# Side-chain swaps in an antibody Fv against a CBS domain protein

The target was a CBS domain-containing protein from Glycomycetaceae, possibly a single domain of it.

Target sequence: MATARDLMHSHAHCIQAHDTAGNAARMLAEHDIGALPICDAEGVIKGILTDRDLAIQVMAAGFDPEAFEVGDLPQQPILVLAEVDEDADLVLAKMSENQVRRVPVVEAGAVVGMISQADVALTMPEPIVGEVVGAVSASR

Starting Fv: VH: QVQLQQPGAELVKPGASVKLSCKASGYTFTSSIMHWVKQRPGRGLEWIGRIRVYYGLIAYNEKFKSKATLQVDKPSSTAYMQLSSLTSEDSAVYYCARISHTRPGRQFYWGQGTTLTVSS VL: QAVVTQESALTTSPGETVTLTCRSSTGAITDESGVNWVQEKPDHLFTGLIGGTSNRFPGVPARFSGSLIGDKAALTITGGQTEDEAIYFCALREWRDWVFGGGTKLTVL

Folding the sequences together gives this model.
Amino acid sequence: MATARDLMHSHAHCIQAHDTAGNAARMLAEHDIGALPICDAEGVIKGILTDRDLAIQVMAAGFDPEAFEVGDLPQQPILVLAEVDEDADLVLAKMSENQVRRVPVVEAGAVVGMISQADVALTMPEPIVGEVVGAVSASR
Amino acid sequence: QVQLQQPGAELVKPGASVKLSCKASGYTFTSSIMHWVKQRPGRGLEWIGRIRVYYGLIAYNEKFKSKATLQVDKPSSTAYMQLSSLTSEDSAVYYCARISHTRPGRQFYWGQGTTLTVSS
Amino acid sequence: QAVVTQESALTTSPGETVTLTCRSSTGAITDESGVNWVQEKPDHLFTGLIGGTSNRFPGVPARFSGSLIGDKAALTITGGQTEDEAIYFCALREWRDWVFGGGTKLTVL
């Protein structure tokens, strides 16, 4: 059976809460990714930011991205994560139930990758893909 | 000139609530984050929470989550902190402070503080 | 939650150099920690000195400088003056919270 490791794009990039929205945007651009985990000084994931968060919560609100700290971004009440060896079916169920488009993948507490809706479409059987995409797309 | 205007003093009875004000001027209020800080003698400074003004999004220090309620009134450029169920432990100086959203650095600009006395 | 530790009191003399330190219980303070230093003078007069660990704010005298020393942040006053007698706080961000140190009372004799 496929696991979170098989679904994910591998990366170990993290940003700290005191870092700026501008640096977050540069990291997203440098690594060609749409989401970035926010970690504490010990590397433990605390939250996630997306390029949409930067557009809506920073730019639309009129903040200077070079002064806005990413720890001030709003977060979902529950941080949805996947363990690297977790069954892909369980990860997809979590995405559907929580209506999230991206899930960080962790191994021993450290970020090792990110699963996106697109990764699901490339890796899983068509009936499962349709179920997840439907549930995730119904969220705004 | 950035200015944060706070009343100098408030006297209230135990068990009551109080709403402390902080009127901002000299910058774009809606594109800012307002912080609140408590100071008691010998206890240093305690961060209470902050409000991102544009969307009204609040984060609290867990210690103050049931004590403080942050609000803003955008038309008057005024931030408010309501403190509930007052006790003598709430007697303190309360500051509003904003973080600069321009370079260099992320400087706190401080109000002069409101001295709250909770007394029978 | 992090505990931020500062010297409780230091004494210096006019013209002397003094260094105040700030340590976090959760790990080493780095350039990315963005430590803020704030001065409190009598009648609750707070003035920001340093942000981003080492960036002196406009109008702050050049005798104030911020740096890292080992795993701590430091505020150095080179050639201290009698008006520098004050309480100095450092502040750190922990996730979404801000945490202040207990403050260092600097006496200039």

The site consisted largely of loops. It included the acidic residues D64, E66, E69 and D72, a nonpolar stretch from A61 to F63, and the surface around A17 and H18. Binder residues carry the label VH or VL, and unlabelled residues belong to the target. Numbering is sequential along each chain.

All structures, and all verdicts on whether binding rose, fell or held, were computed rather than measured. Each mutant was made from the baseline, the best design up to that point, and compared with it.

## 1. VH 33 and 106

The swaps were I to P at VH position 33 and R to T at VH position 106. Binding-wise, the mutant was predicted to be severely impaired. VH I33 had rested against F63 and D72, and VH R106 had formed a salt bridge with E69. The mutant could not be placed reliably on the target. Proline may have distorted CDR-H1, but its effect could not be separated from the loss of charge.

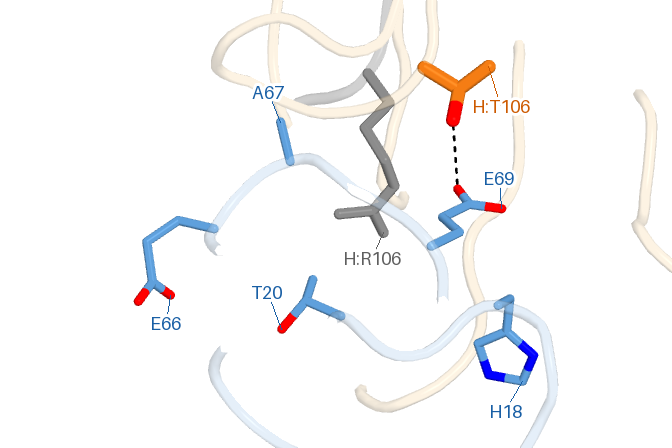
VH R106T near H18, T20, E66, A67 and E69, with the old side chain gray, the new one orange and target residues blue. Throughout, dashed lines are the polar contacts of just the one model drawn; the text goes by what most predictions agree on, which may be fewer bonds.

## 2. VL 32 and 96

With E to R at VL position 32 and R to E at VL position 96, the modelled interaction suffered greatly. The backbone of VL E32 had hydrogen-bonded to H18, while VL R96 had only grazed G71. The double charge reversal gave no trustworthy complex, leaving the cause unclear.

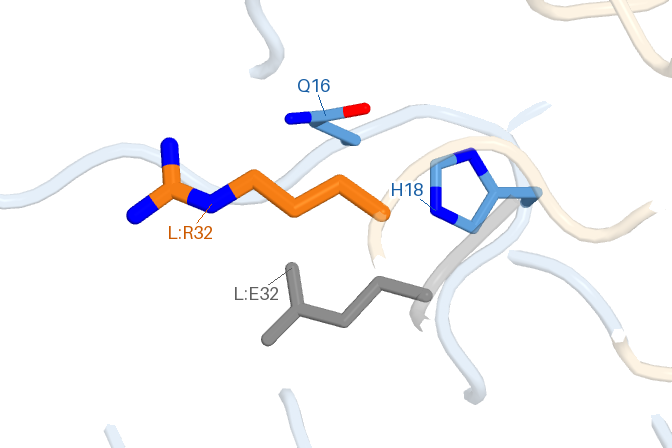
VL E32R, overlaid on the baseline pose, beside Q16 and H18.

## 3. VH 31 and 55, VL 32

When S to N at VH position 31, Y to F at VH position 55 and E to D at VL position 32 went in, predicted affinity fell. VH S31 and VH Y55 had hydrogen-bonded to the backbones of A61 and I56, and VL E32 had contacted H18. Phenylalanine lacks tyrosine's hydroxyl, but without a dependable pose no single swap could be blamed.

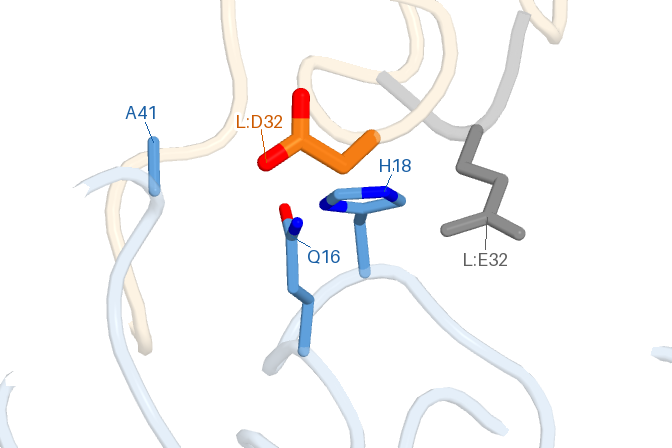
VL E32D, overlaid on the baseline pose, with Q16, H18 and A41.

## 4. VH 52, 100 and 101

This mutant carried three VH swaps: R to V at position 52, S to Y at position 100 and H to N at position 101. Its computed binding was greatly improved, and it became the baseline.

VH R52 had hydrogen-bonded to Q57 and the D72 backbone and leaned on F68. Valine instead met F63, as VH S31 and VH Y54 now did, while VH I33 left that ring. VH N101 fitted more closely against A67, which VH Y100, like the serine before it, only brushed. Repacking around F63 may have outweighed the lost hydrogen bonds, though no swap was tested alone.

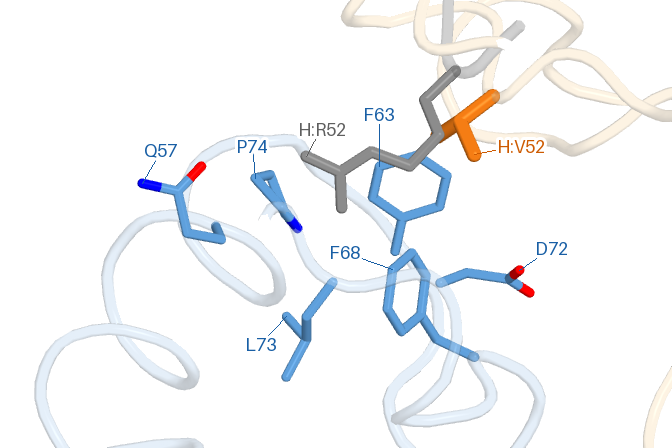
VH R52V among Q57, F63, F68, D72, L73 and P74.

## 5. VH 107, VL 33

After Q to E at VH position 107 and S to T at VL position 33, the predicted interaction benefited, and both swaps joined the baseline. VH 107 had no lasting target contact in either form, and VL T33 only skimmed H18 and A41, so the gain was probably indirect. The VH N101 backbone acquired a hydrogen bond to E69 and VL W95 reached G71, while VH N101 left A67 and VH R106 gave up its E69 salt bridge.

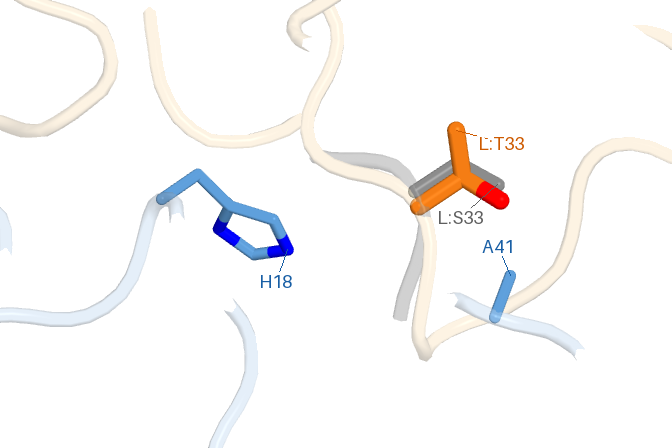
VL S33T beside H18 and A41.

## 6. VH 52 and 101, VL 32

When the binder received V to N at VH position 52, N to H at VH position 101 and E to D at VL position 32, computed affinity roughly held. VH N52 still lay against F63, and VL D32 kept the backbone bond to H18. VH H101 exchanged hydrogen bonds with H18 and E69 for packing against T20 and A67. A regained bond from VH R50 to the D72 backbone may have helped compensate. The baseline stayed.

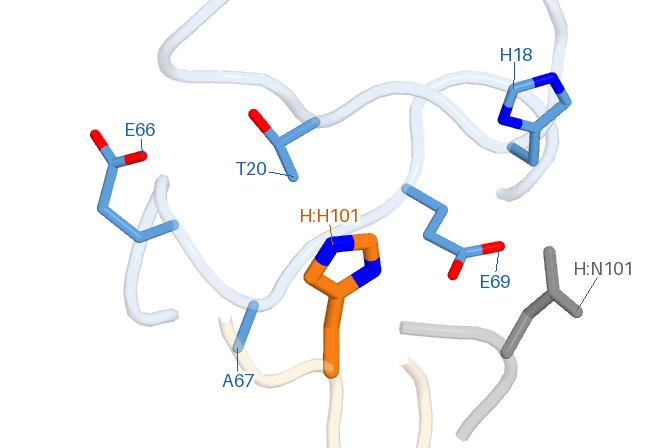
VH N101H, with the baseline overlaid on the new pose, near H18, T20, E66, A67 and E69.

## 7. VH 106, VL 32

The swaps R to K at VH position 106 and E to D at VL position 32 left predicted binding essentially unchanged and were not kept. Both preserved charge. Lysine, like arginine, sat at the fringe of D64. Aspartate added contact with Q16 and retained both the A41 contact and the backbone bond to H18.

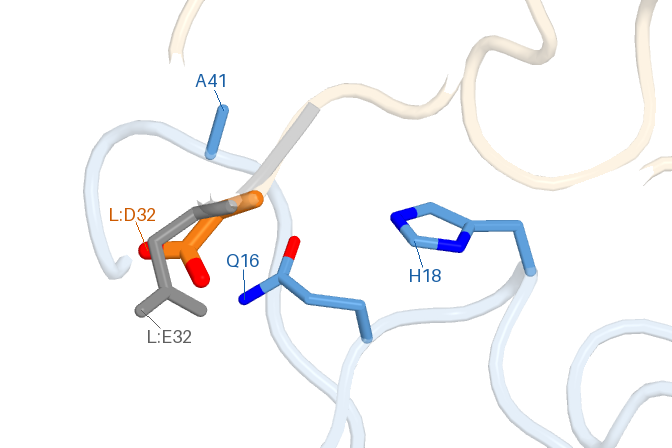
VL E32D with Q16, H18 and A41.

## 8. VH 31 and 101, VL 33

With S to T at VH position 31, N to Y at VH position 101 and T to L at VL position 33, the modelled interaction suffered. VH T31 stayed against G62 and F63 but lost serine's hydrogen bonds to the A61 and G62 backbone. VH Y101 touched H18 without hydrogen-bonding to it. A new backbone bond from VL L33 to H18 apparently did not repay these losses.

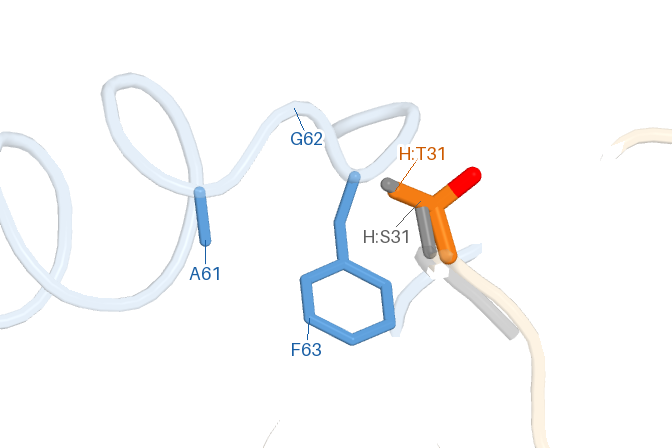
VH S31T beside A61, G62 and F63.

## 9. VH 100 and 102, VL 33

On introducing Y to R at VH position 100, T to S at VH position 102 and T to Y at VL position 33, expected affinity fell. VH Y100 had lain against A67 and VH T102 against T20, and neither replacement kept that contact. VL Y33 remained peripheral. VH R106 regained its salt bridge to E69, but VH N101 lost its bond there, suggesting a less well seated CDR-H3.

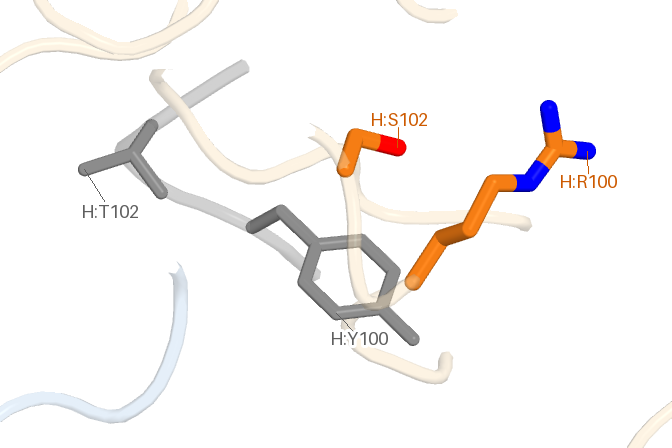
VH T102S and VH Y100R, with the baseline overlaid on the new pose and no target residue near enough to draw.

## 10. VH 32, 54 and 101

The VH swaps were S to R at position 32, Y to L at position 54 and N to F at position 101. In modelled binding, the mutant was heavily impaired. VH L54 preserved contact with A61 and F63, and VH R32 hardly reached the target, although neighbouring VH S31 lost its bond to A61 and its contact with F63. VH F101 lost asparagine's hydrogen bonds to H18 and E69. Weakened polar anchoring in both CDR-H1 and CDR-H3 was a plausible cause.

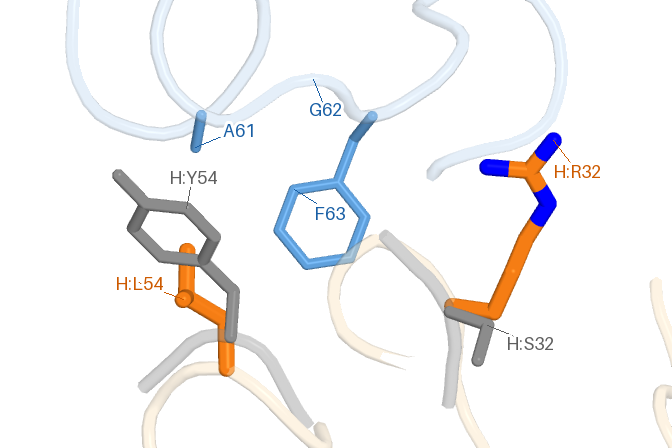
VH Y54L and VH S32R near A61, G62 and F63.

## 11. VH 31 and 52, VL 32

With S to N at VH position 31, V to N at VH position 52 and E to G at VL position 32, the computed interaction was largely unaffected, and the baseline stood. VH N31 kept the hydrogen bond to G62, though not to A61, and VH N52 stayed on F63. Even glycine maintained the VL 32 bond to H18, as befits a contact made by the main chain.

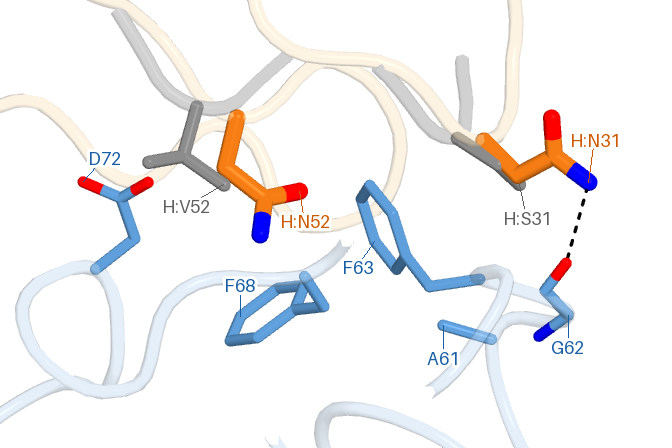
VH S31N and VH V52N with A61, G62, F63, F68 and D72.

## 12. VH 52 and 106

When V to N at VH position 52 was paired with R to Y at VH position 106, predicted affinity dropped. Asparagine again met F63, while VH S31 and VH Y54 slipped off it. VH Y106 hydrogen-bonded to E69, whereas arginine had merely grazed D64. Since VH N52 was tolerated in mutants 6 and 11, suspicion fell on the tyrosine or the combination, but the contacts did not explain the decline.

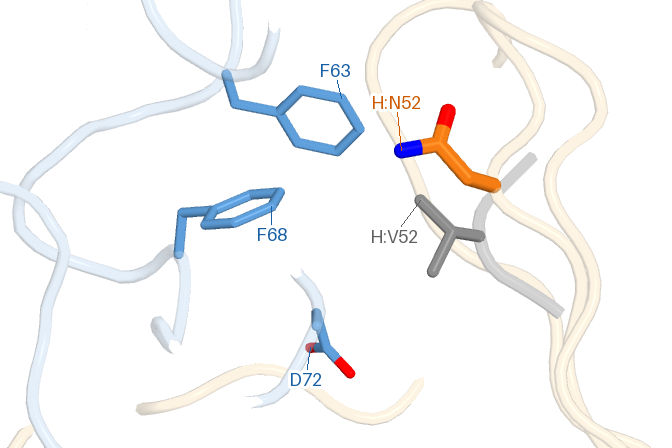
VH V52N near F63, F68 and D72.

## 13. VH 54, 55 and 106

Here VH carried Y to T at position 54, Y to V at position 55 and R to K at position 106. Binding was predicted to be impaired. VH T54 still met A61 and F63, and VH K106, tolerated earlier, formed a salt bridge with D64. The likeliest cost lay at VH 55, where tyrosine had hydrogen-bonded to Q57 and rested on P74. The short, nonpolar valine scarcely reached Q57.

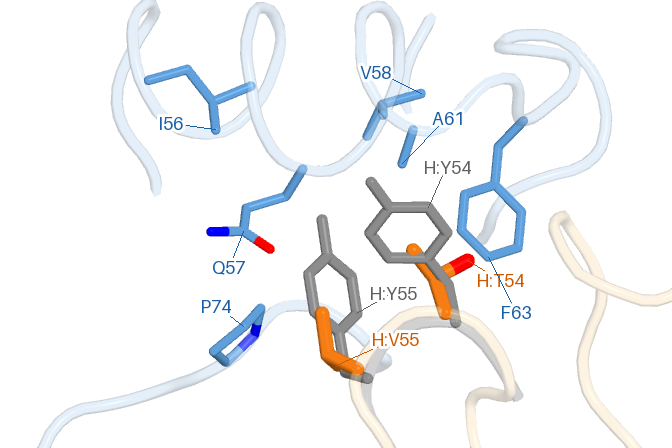
VH Y55V and VH Y54T among I56, Q57, V58, A61, F63 and P74.

## 14. VH 102, VL 33 and 93

After T to L at VH position 102, T to I at VL position 33 and R to N at VL position 93, the modelled interaction suffered severely. No credible pose emerged. VH T102 had contacted T20 and VL T33 had been marginal, whereas VL R93 had bridged E69 and D72 and hydrogen-bonded to the G71 backbone. A neutral asparagine cannot form salt bridges, making that swap the leading suspect.

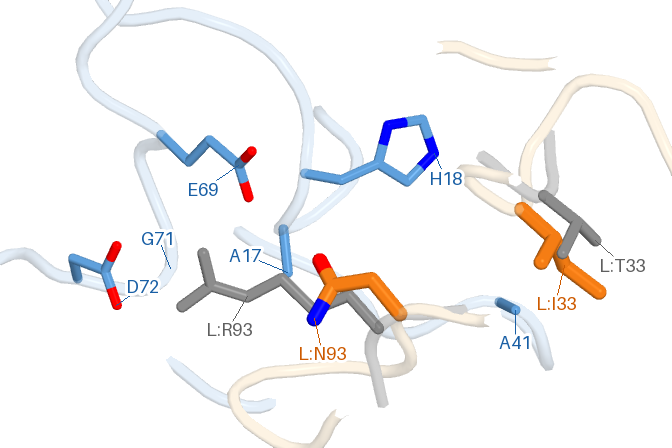
VL R93N and VL T33I with A17, H18, A41, E69, G71 and D72.

## 15. VH 31, VL 93

When S to R at VH position 31 and R to K at VL position 93 went in, computed affinity fell steeply. VL K93 kept the salt bridges to E69 and D72 but lost the G71 hydrogen bond and the packing against H18 and G71. Charge alone thus seemed a poor substitute for arginine's flat guanidinium group. However, VH R31 also lost serine's bonds to A61 and G62, so either swap could have been responsible.

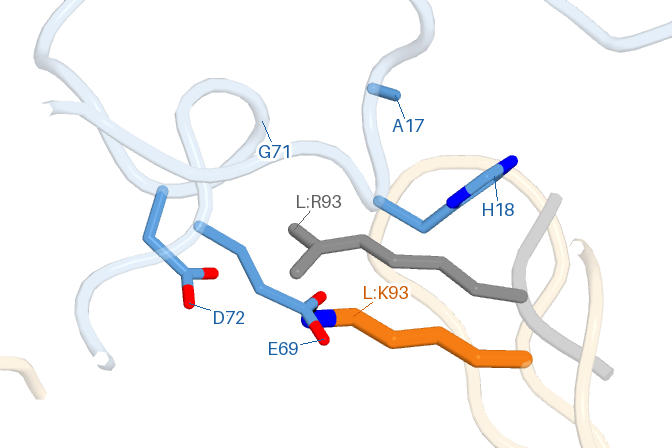
VL R93K near A17, H18, E69, G71 and D72.

## 16. VL 93 and 95

The VL swaps R to H at position 93 and W to D at position 95 left predicted binding greatly impaired. VL H93 hydrogen-bonded to E69 but made no salt bridge. VL W95 had covered A17, I38, K46, G47, G71 and Q75, whereas the small, charged aspartate found no stable partner. The pose shifted, consistent with CDR-L3 losing its anchors.

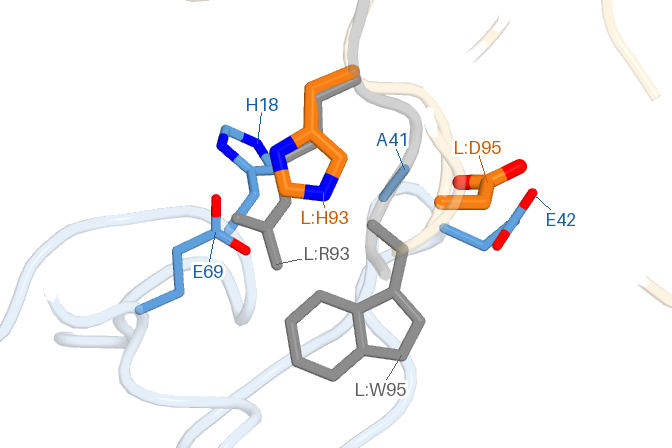
VL R93H and VL W95D, with the baseline overlaid on the new pose, near H18, A41, E42 and E69.

## 17. VL 95 and 96

With W to Y at VL position 95 and R to N at VL position 96, the computed interaction suffered. Of tryptophan's partners, tyrosine retained only A17 and K46. VL 96 stayed at the edge of G71 in both forms, so the smaller ring was the more probable cause.

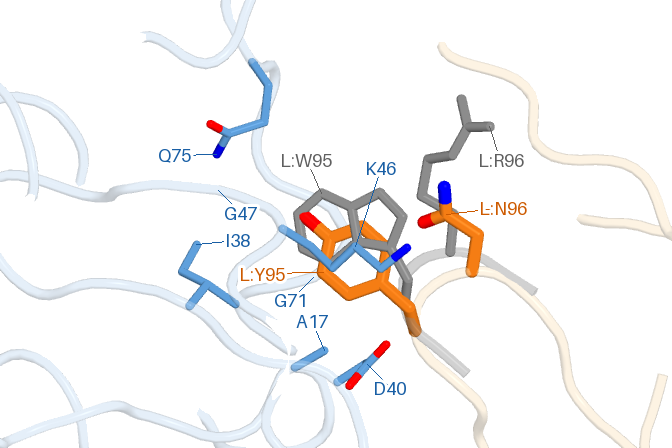
VL W95Y and VL R96N among A17, I38, D40, K46, G47, G71 and Q75.

## What the target wanted from a binder

The best design was mutant 5, which combined VH R52V, S100Y, H101N and Q107E with VL S33T. It was predicted to bind far better than the starting Fv, with moderate confidence in the modelled interface.

Final Fv: VH: QVQLQQPGAELVKPGASVKLSCKASGYTFTSSIMHWVKQRPGRGLEWIGRIVVYYGLIAYNEKFKSKATLQVDKPSSTAYMQLSSLTSEDSAVYYCARIYNTRPGREFYWGQGTTLTVSS VL: QAVVTQESALTTSPGETVTLTCRSSTGAITDETGVNWVQEKPDHLFTGLIGGTSNRFPGVPARFSGSLIGDKAALTITGGQTEDEAIYFCALREWRDWVFGGGTKLTVL

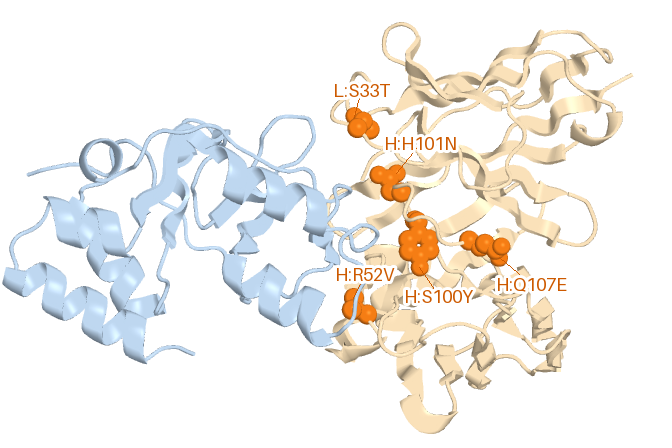
The final complex, with the target pale blue, the binder pale orange and side chains that differ from the start as orange spheres.

Because swaps always came in groups, preferences at single positions remained inferences. In VL, the predictions favored arginine at 93, joining E69, D72 and the G71 backbone, and tryptophan at 95, broad enough to cover the patch around A17, I38 and K46. VL 32 bonded through its backbone and accepted glutamate, aspartate or glycine in the later designs.

In VH, the predictions favored a compact, uncharged residue at 52 against F63, a small hydrogen-bonding residue at 31 (serine or asparagine), and tyrosine at 55 to reach Q57 and P74. VH I33 and VH R50 engaged D72, and VH Y54 rested on A61 and F63. VH Y100, VH N101 and VH T102 seated CDR-H3 on A67, H18, E69 and T20, with histidine also tolerated at VH 101.

The predictions disfavored mutants that replaced VL R93, even with lysine, shrank VL W95 or VH Y55, or placed threonine or arginine at VH 31, proline at VH 33, or phenylalanine or tyrosine at VH 101. Despite the acidic site, every mutant that introduced an arginine fared worse, suggesting that positive charge helped only where its shape and hydrogen bonds also fitted.